A nanobody approaching this site on the pyrrolidone-carboxylate peptidase of Brachyspira hyodysenteriae faced a mixed surface, with nonpolar side chains lying among charged and polar ones. Burying the former is favorable, but stripping water from their neighbors has a cost that the binder must repay. Every structure and binding outcome described here was computed rather than measured.

The target sequence was: MKALITGFEPFDKEEINPSWEAVSSLHNNIDDIEIIKLKLPTVFKKSYEKLFDSLENIKPDIVICVGQAGGRYEISLERVAVNIDDAGIKDNEGNQPIDEIIFNDGENAYFSRLPIKRIKEELNKISIPSAVSNTAGTFVCNHIMYSLLYYIKKNNLNIKGGFIHVPYITEQILDKPNTPYMTKDMIVKALEVIIKTSLYN

The starting nanobody was: QWQLVESGGGLVQAGGSLRLSCTASGFTGIPDLMGWYRQTAGNEREWVAFIDSDGESIYADSVKGRFTISRDNAKNTVYLQMNSLKPEDTAVYYCAAADEDDGYKAHWGQGTPVTVSS

Predicted structure:
Amino acid sequence: MKALITGFEPFDKEEINPSWEAVSSLHNNIDDIEIIKLKLPTVFKKSYEKLFDSLENIKPDIVICVGQAGGRYEISLERVAVNIDDAGIKDNEGNQPIDEIIFNDGENAYFSRLPIKRIKEELNKISIPSAVSNTAGTFVCNHIMYSLLYYIKKNNLNIKGGFIHVPYITEQILDKPNTPYMTKDMIVKALEVIIKTSLYN
Amino acid sequence: QWQLVESGGGLVQAGGSLRLSCTASGFTGIPDLMGWYRQTAGNEREWVAFIDSDGESIYADSVKGRFTISRDNAKNTVYLQMNSLKPEDTAVYYCAAADEDDGYKAHWGQGTPVTVSS
């Protein structure tokens, strides 16, 4: 079995992105699952272009996109992505779409293909906090989640896929008082549980 | 099998209100998500609003502030209060239920027509 796990480049004045720090720290294999790691640009359109190219070449059994949600206290299991880019800041190439449709021929929402409530139960068993989230925002994270699910639906693929938001890691909050975080090791362990729970259930 | 029965559609003048309801039956437990999609002729179905079993709701931008979704878990019923209706709200409204057990595949009702005259 092949798992494609993505993280993002740093953005918005951060020197690191916890999603990539965690994804890059995964073992290359978890049991009989080959872990293929992909770093996505934090750039509208270019992010899904890179993702789609990799999906075509790798043909994974599962795709999990991971992104940063600074200020959250827990792993967020995103339930839904919406067909709108509405950026509050510029991406890494200066794009800032406002109320723009991602794909004109796509549905206005797509839902996670991960067993997010089962994942929440499994994370709770190992004392890693998580919550189901009903909004991934309207920045590049939602953009990639929507695009992934659109691609799966459009091509009638029978693969699992979804999006996980992770908090800041400890290195990011040393100069940010009263800011929630999670250690990188907890995030890596959470991702291992997410991959296994999604494929073995 | 899940069965979803919508009611409350009809003809209304612009600026008016309608309340849709949908009762789900033929399953064990409470669906994770209940909600509404709508479809105009020649277009893809679009989501309007969803509400989870804990009562958290999300709305499409086009209806935010005008439509309110609520659910009664004891009756397995979802409601859509549609206020300040516009001609562009004219569509067939479909009740939907989805659960993780089915990978969030939507189970659909038959649809209830809503016409908003100018």
């Amino acid at each position: 079995m092949k798992a494609l796990i993505t993280g993002f480049e740093p953005f918005d004045k951060e020197e690191i992105n916890p999603s990539w720090e965690a994804v890059s720290s995964l073992h290359n294999n978890i049991d009989d699952i080959e872990i293929i790691k992909l770093k996505l640009p934090t750039v509208f359109k270019k992010s899904y272009e890179k993702l789609f190219d990799s999906l075509e070449n790798i043909k994974p059994d599962i795709v999990i996109c991971v992104g940063q949600a600074g200020g959250r206290y827990e792993i967020s299991l995103e339930r839904v992505a919406v067909n709108i880019d509405d950026a509050g800041i510029k991406d890494n190439e200066g794009n800032q779409p406002i109320d723009e449709i991602i794909f004109n021929d796509g549905e206005n929402a797509y839902f996670s293909r991960l067993p997010i409530k089962r994942i929440k139960e499994e994370l709770n068993k190992i004392s890693i906090p998580s919550a189901v989230s009903n909004t991934a925002g309207t920045f590049v994270c939602n953009h990639i989640m929507y695009s992934l699910l659109y691609y799966i639906k459009k091509n009638n693929l029978n693969i699992k896929g979804g999006f996980i938001h992770v908090p800041y890691i400890t290195e990011q909050i040393l100069d940010k008082p009263n800011t929630p975080y999670m250690t990188k090791d907890m995030i890596v362990k959470a991702l291992e549980v997410i991959i296994k729970t999604s494929l073995y259930n | 099998q899940w069965q979803l029965v919508e009611s409350g559609g009809g003809l209304v003048q612009a600026g008016g209100s309608l309340r849709l309801s949908c009762t789900a039956s033929g399953f064990t437990g409470i669906p994770d998500l209940m909600g509404w999609y709508r479809q105009t002729a020649g277009n893809e179905r679009e989501w309007v609003a969803f509400i989870d079993s804990d009562g958290e709701s999300i709305y499409a931008d086009s209806v935010k502030g005008r439509f309110t979704i609520s659910r009664d878990n004891a009756k397995n019923t979802v409601y859509l209060q549609m206020n300040s209706l516009k001609p562009e709200d004219t569509a067939v409204y479909y009740c939907a239920a989805a659960d993780e057990d089915d990978g969030y595949k939507a189970h659909w009702g038959q649809g209830t027509p809503v016409t908003v005259s100018s």

Numbering runs sequentially along each chain, without an antibody scheme.

The first variant changed binder Glu56 to Asp in CDR2 and Lys105 to Asp in CDR3. Neither old residue had assignable contacts, since the starting design could not be placed reliably. Our model estimated that the pair greatly boosted binding, and both edits were kept. Asp56 hydrogen-bonded to target Asn134, and Asp105 formed a salt bridge with target Arg113. The charge reversal may have turned repulsion into attraction, although this variant alone could not apportion the credit.

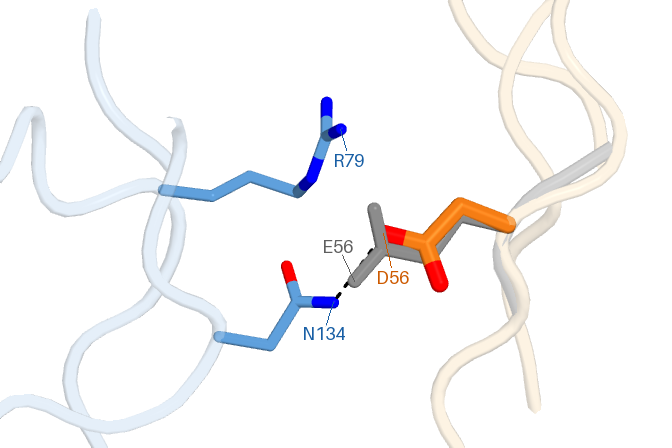
Glu56 to Asp near target Arg79 and Asn134, with the old binder laid onto the new pose, the old side chain gray, the new one orange and target residues blue. Each close-up shows one of several predicted models, with close polar atoms joined by dashes; only those that persist from model to model count as bonds in the text.

Next came Phe50 to Ile, at a CDR2 position resting against target Phe111. The predicted binding call was a gain, and the edit was carried forward. Ile50 still packed on Phe111, while binder Ile58 lost its contact with that ring. A smaller, branched side chain may have fitted more comfortably, but the contacts did not explain the gain.

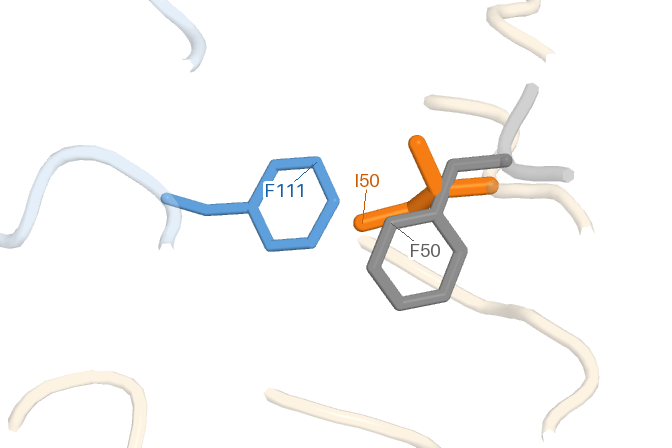
Phe50 to Ile beside target Phe111.

Binder Asp105, the partner of target Arg113, was then changed to Asn. This variant's predicted affinity sank far below the running best, and no reliable pose remained. Because Asn keeps roughly the size of Asp without its charge, the negative charge was probably what mattered here.

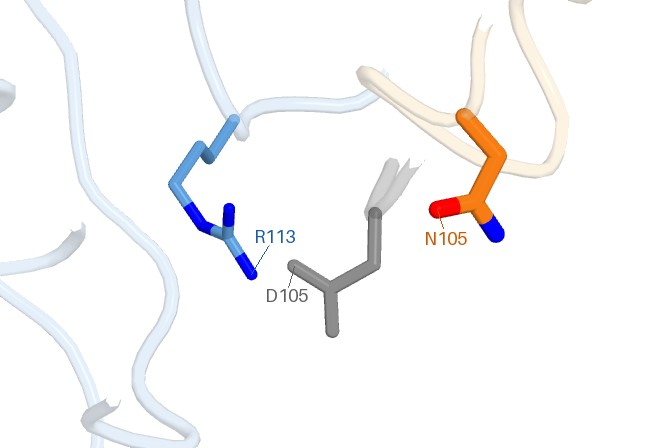
Asp105 to Asn beside target Arg113.

Ala106 to Ile altered the neighboring CDR3 residue, which had no consistent contact with the target. The model estimated that it sharply diminished binding. The nanobody could no longer be placed with confidence, and the contacts offered no explanation. Perhaps the bulkier side chain disturbed the loop presenting binder Asp105.

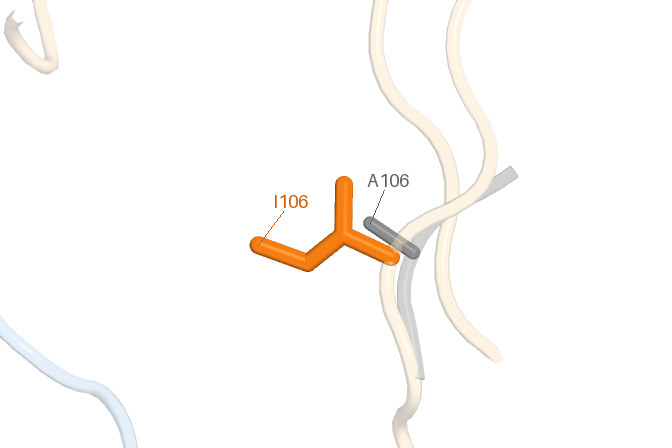
Ala106 to Ile, with no target residue near enough to draw.

Another variant combined Asp52 to Asn with Asp105 to Glu. In CDR2, Asp52 had packed against target Arg79 and formed salt bridges with it and Lys117, while binder Asp105 had paired with target Arg113. The computed call was a large loss, with no dependable pose. Neutralizing an acid shared by two basic residues was a plausible cause, but the longer side chain at 105 could not yet be excluded.

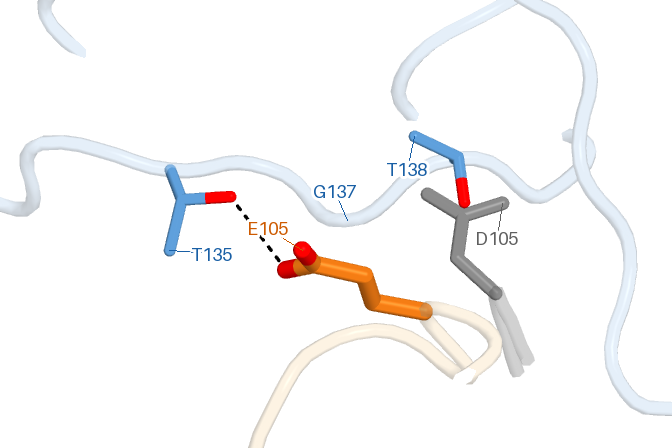
Asp105 to Glu, with the old binder laid onto the new pose and target Thr135, Gly137 and Thr138 drawn.

Gly103 to Asp added a side chain where CDR3 made a backbone hydrogen bond to target Arg113. Predicted affinity slipped slightly below the running best. The hydrogen bond survived and Asp103 gained a salt bridge to target Lys160, but binder Trp47, Asp52 and Glu100 lost their packing on target Asn108, Arg79 and Pro115, respectively. The extra ion pair apparently did not repay the looser fit elsewhere.

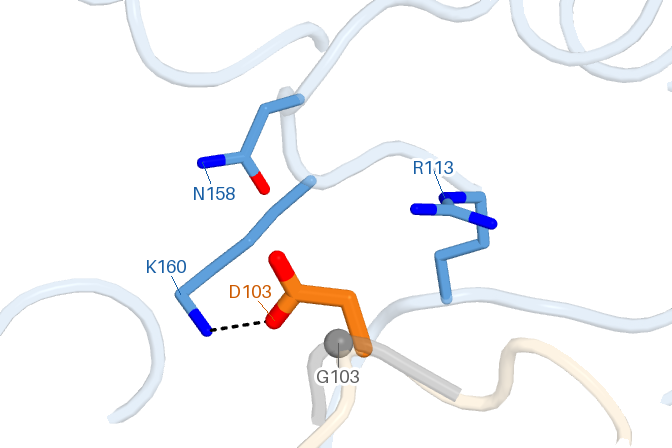
Gly103 to Asp with target Arg113, Asn158 and Lys160.

Ala98 to Leu enlarged a CDR3 residue that had no persistent target contact. Our model estimated that this boosted binding, and the variant became the running best. Leu98 only grazed target Phe111, so direct contact explained little. It may have filled space beside the ring or steadied its own loop.

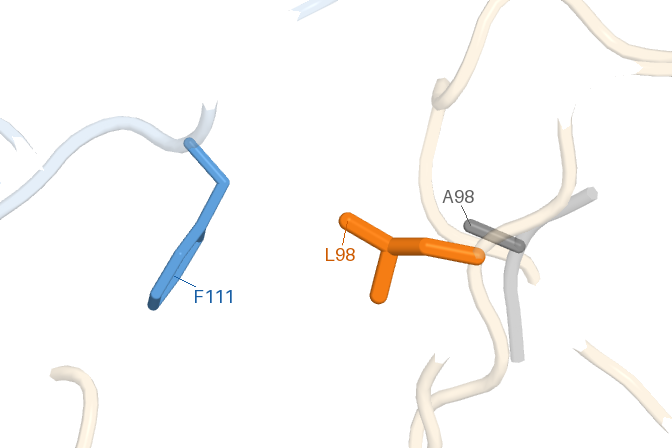
Ala98 to Leu near target Phe111.

In CDR2, Ile58 lay against target Arg79, Val80 and Asn134, and it was changed to Phe. The predicted call was a loss. Phe58 retained Val80 and Asn134 but not Arg79, and binder Tyr104 came off target Pro115. New salt bridges from binder Asp56 and Asp105 to target Arg79 and Lys153, respectively, did not compensate. The ring probably fitted this surface less well than the branched chain.

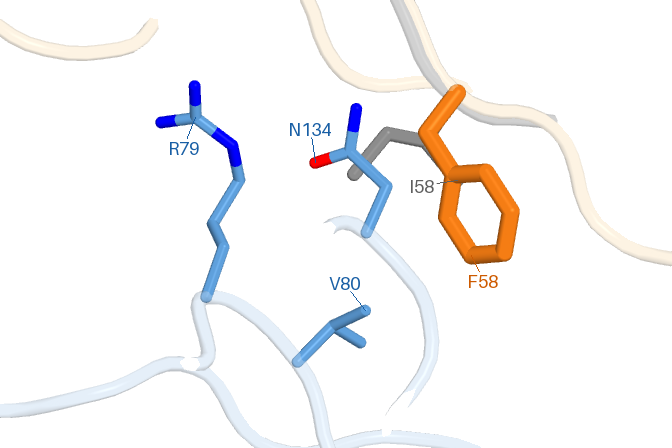
Ile58 to Phe with target Arg79, Val80 and Asn134.

Asp56 to Glu lengthened the binder acid that hydrogen-bonded to target Asn134. Modelled affinity stayed about level with the running best, which kept Asp. Glu56 held the hydrogen bond and added a salt bridge to target Arg79, while binder Ile58 lost its packing on that arginine. Either acid seemed to serve, suggesting that the first variant had owed its gain mainly to Lys105 to Asp.

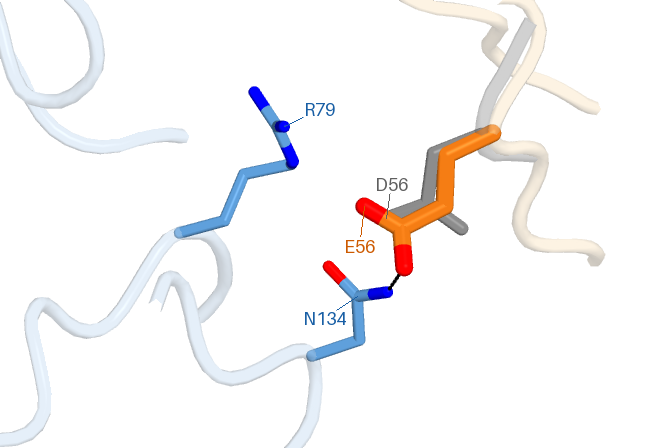
Asp56 to Glu with target Arg79 and Asn134.

Asp54 to Trp and Tyr104 to Glu were tried together. Asp54, in CDR2, had formed a salt bridge with target Lys117, and Tyr104, in CDR3, had rested on target Arg113 and Pro115. The model estimated that binding fell steeply, and it found no trustworthy pose. Removing an ion pair and an aromatic contact at once probably cost too much, though their shares could not be separated here.

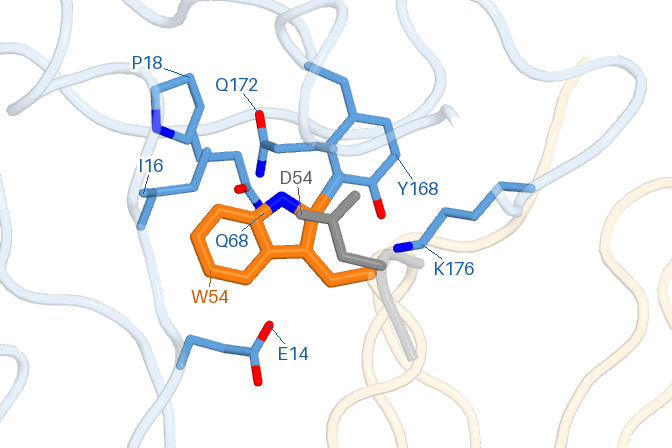
Asp54 to Trp, with the old binder laid onto the new pose, among target residues including Glu14, Ile16, Pro18 and Tyr168.

Asp105 to Glu was then made alone, at the binder position paired with target Arg113. The computed call was essentially no change, and Asp stayed. Glu105 reached both Arg113 and Lys153 of the target. Elsewhere, binder Glu46 replaced Trp47 in packing on target Asn108, and target Arg79 gained a salt bridge from binder Asp56 while losing packing from Asp52 and Ile58. Charge seemed to matter more than length at 105, which pointed to Asp52 to Asn as the likely culprit in the earlier pair.

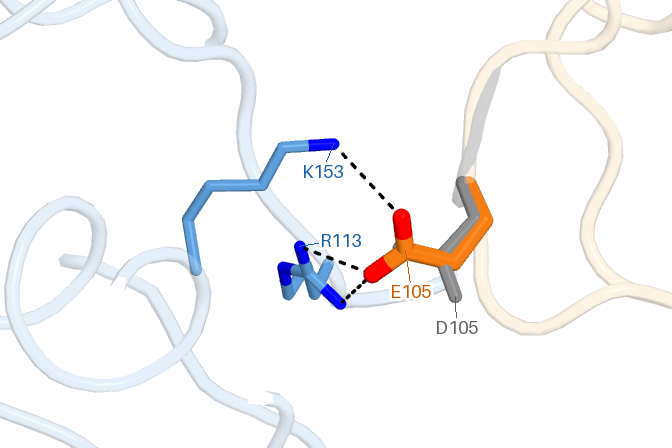
Asp105 to Glu with target Arg113 and Lys153.

Leu98 to Ile moved the branch point of the binder side chain that brushed target Phe111. Expected affinity dropped below the running best. Ile98 still made only glancing contact. Binder Leu33 gained packing on Phe111, and binder Asp56 and Glu100 paired with target Arg79 and Lys160, respectively, but Glu100 and Tyr104 both left target Pro115. Branching next to the backbone may have reshaped CDR3 enough to lift it off the proline.

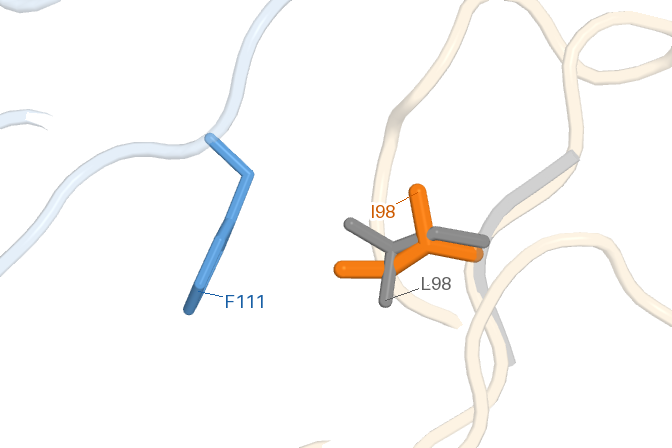
Leu98 to Ile near target Phe111.

Tyr104 to Glu, on its own, replaced the binder ring that lay on target Arg113 and Pro115. Our model estimated that it diminished binding. In a shifted pose, Glu104 packed on target Tyr110 and Arg113, hydrogen-bonded to the Phe111 backbone and paired with Lys153, but both it and binder Glu44 sat near the like charge of target Glu107. Target Lys117 traded binder Asp52 and Asp54 for Asp32. Repulsion and lost proline packing probably outweighed the new contacts. The milder loss also suggested that Asp54 to Trp had added harm in the double variant.

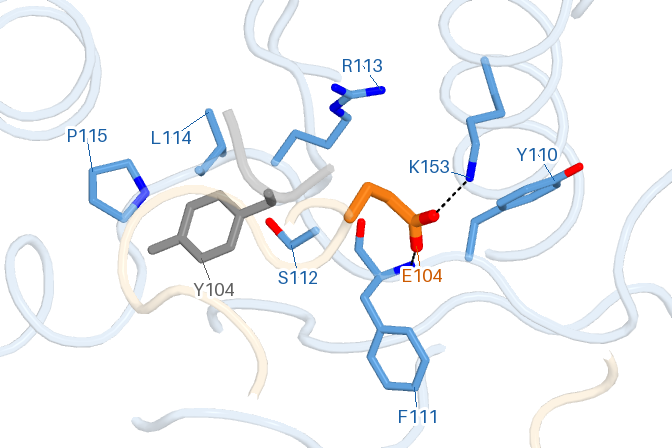
Tyr104 to Glu with target Tyr110 through Pro115 and Lys153.

Leu33 to Tyr changed a CDR1 residue that only just reached target Arg79. The predicted call was no appreciable change, and Leu was retained. Tyr33 packed against Arg79 and hydrogen-bonded to it, and binder Asp56 gained a salbridge there. However, binder Asp52 lost its packing on that arginine, as did Trp47 on target Asn108, so gains and losses may have cancelled.

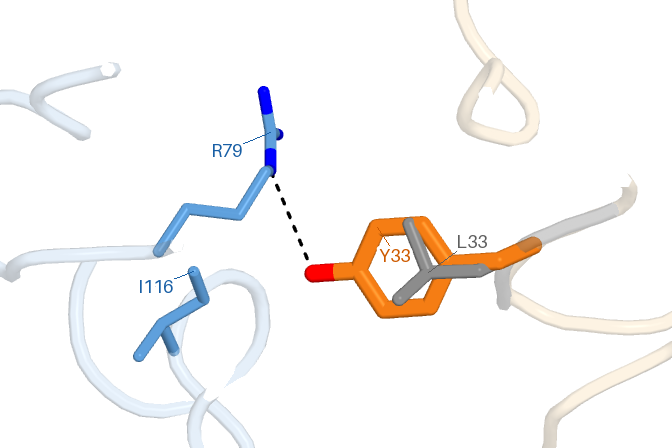
Leu33 to Tyr with target Arg79 and Ile116.

The best design overall carried Phe50 to Ile, Glu56 to Asp, Ala98 to Leu and Lys105 to Asp. It had a confidently modelled interface and was predicted to bind far better than the start.

Its sequence was: QWQLVESGGGLVQAGGSLRLSCTASGFTGIPDLMGWYRQTAGNEREWVAIIDSDGDSIYADSVKGRFTISRDNAKNTVYLQMNSLKPEDTAVYYCAALDEDDGYDAHWGQGTPVTVSS

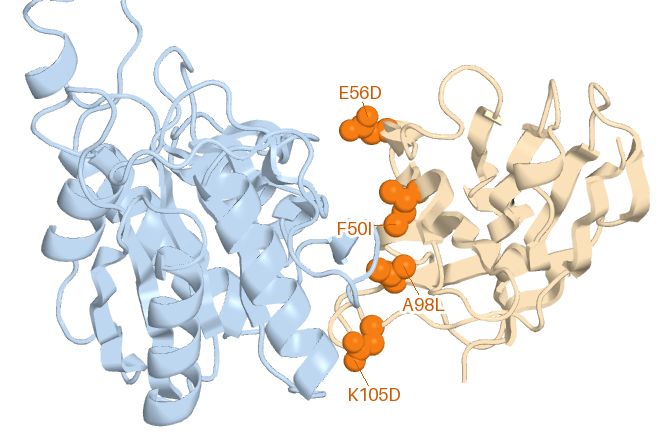
The final complex, with the target pale blue, the binder pale orange and side chains that differ from the start as orange spheres.

The predictions favored a binder that met this target's basic residues with acids. The clearest case was Asp or Glu at 105, facing target Arg113. Binder Asp52, against target Arg79 and Lys117, and Asp54, against Lys117, also appeared important, though each was edited only in a pair. Either acid at 56 suited target Asn134. Binder Glu100 paired with target Arg118, and framework Trp47 covered target Asn108, Ala109 and Phe111, but neither was varied.

For packing, the predictions preferred binder Ile50 and Leu98 near target Phe111, Ile58 over target Arg79 and Val80, and Tyr104 on target Arg113 and Pro115. They disfavored Phe at binder positions 50 or 58, Ile at 98 or 106, Glu at 104 and loss of the charge at 105. Extra salt bridges brought no predicted benefit when they came at the expense of existing packing.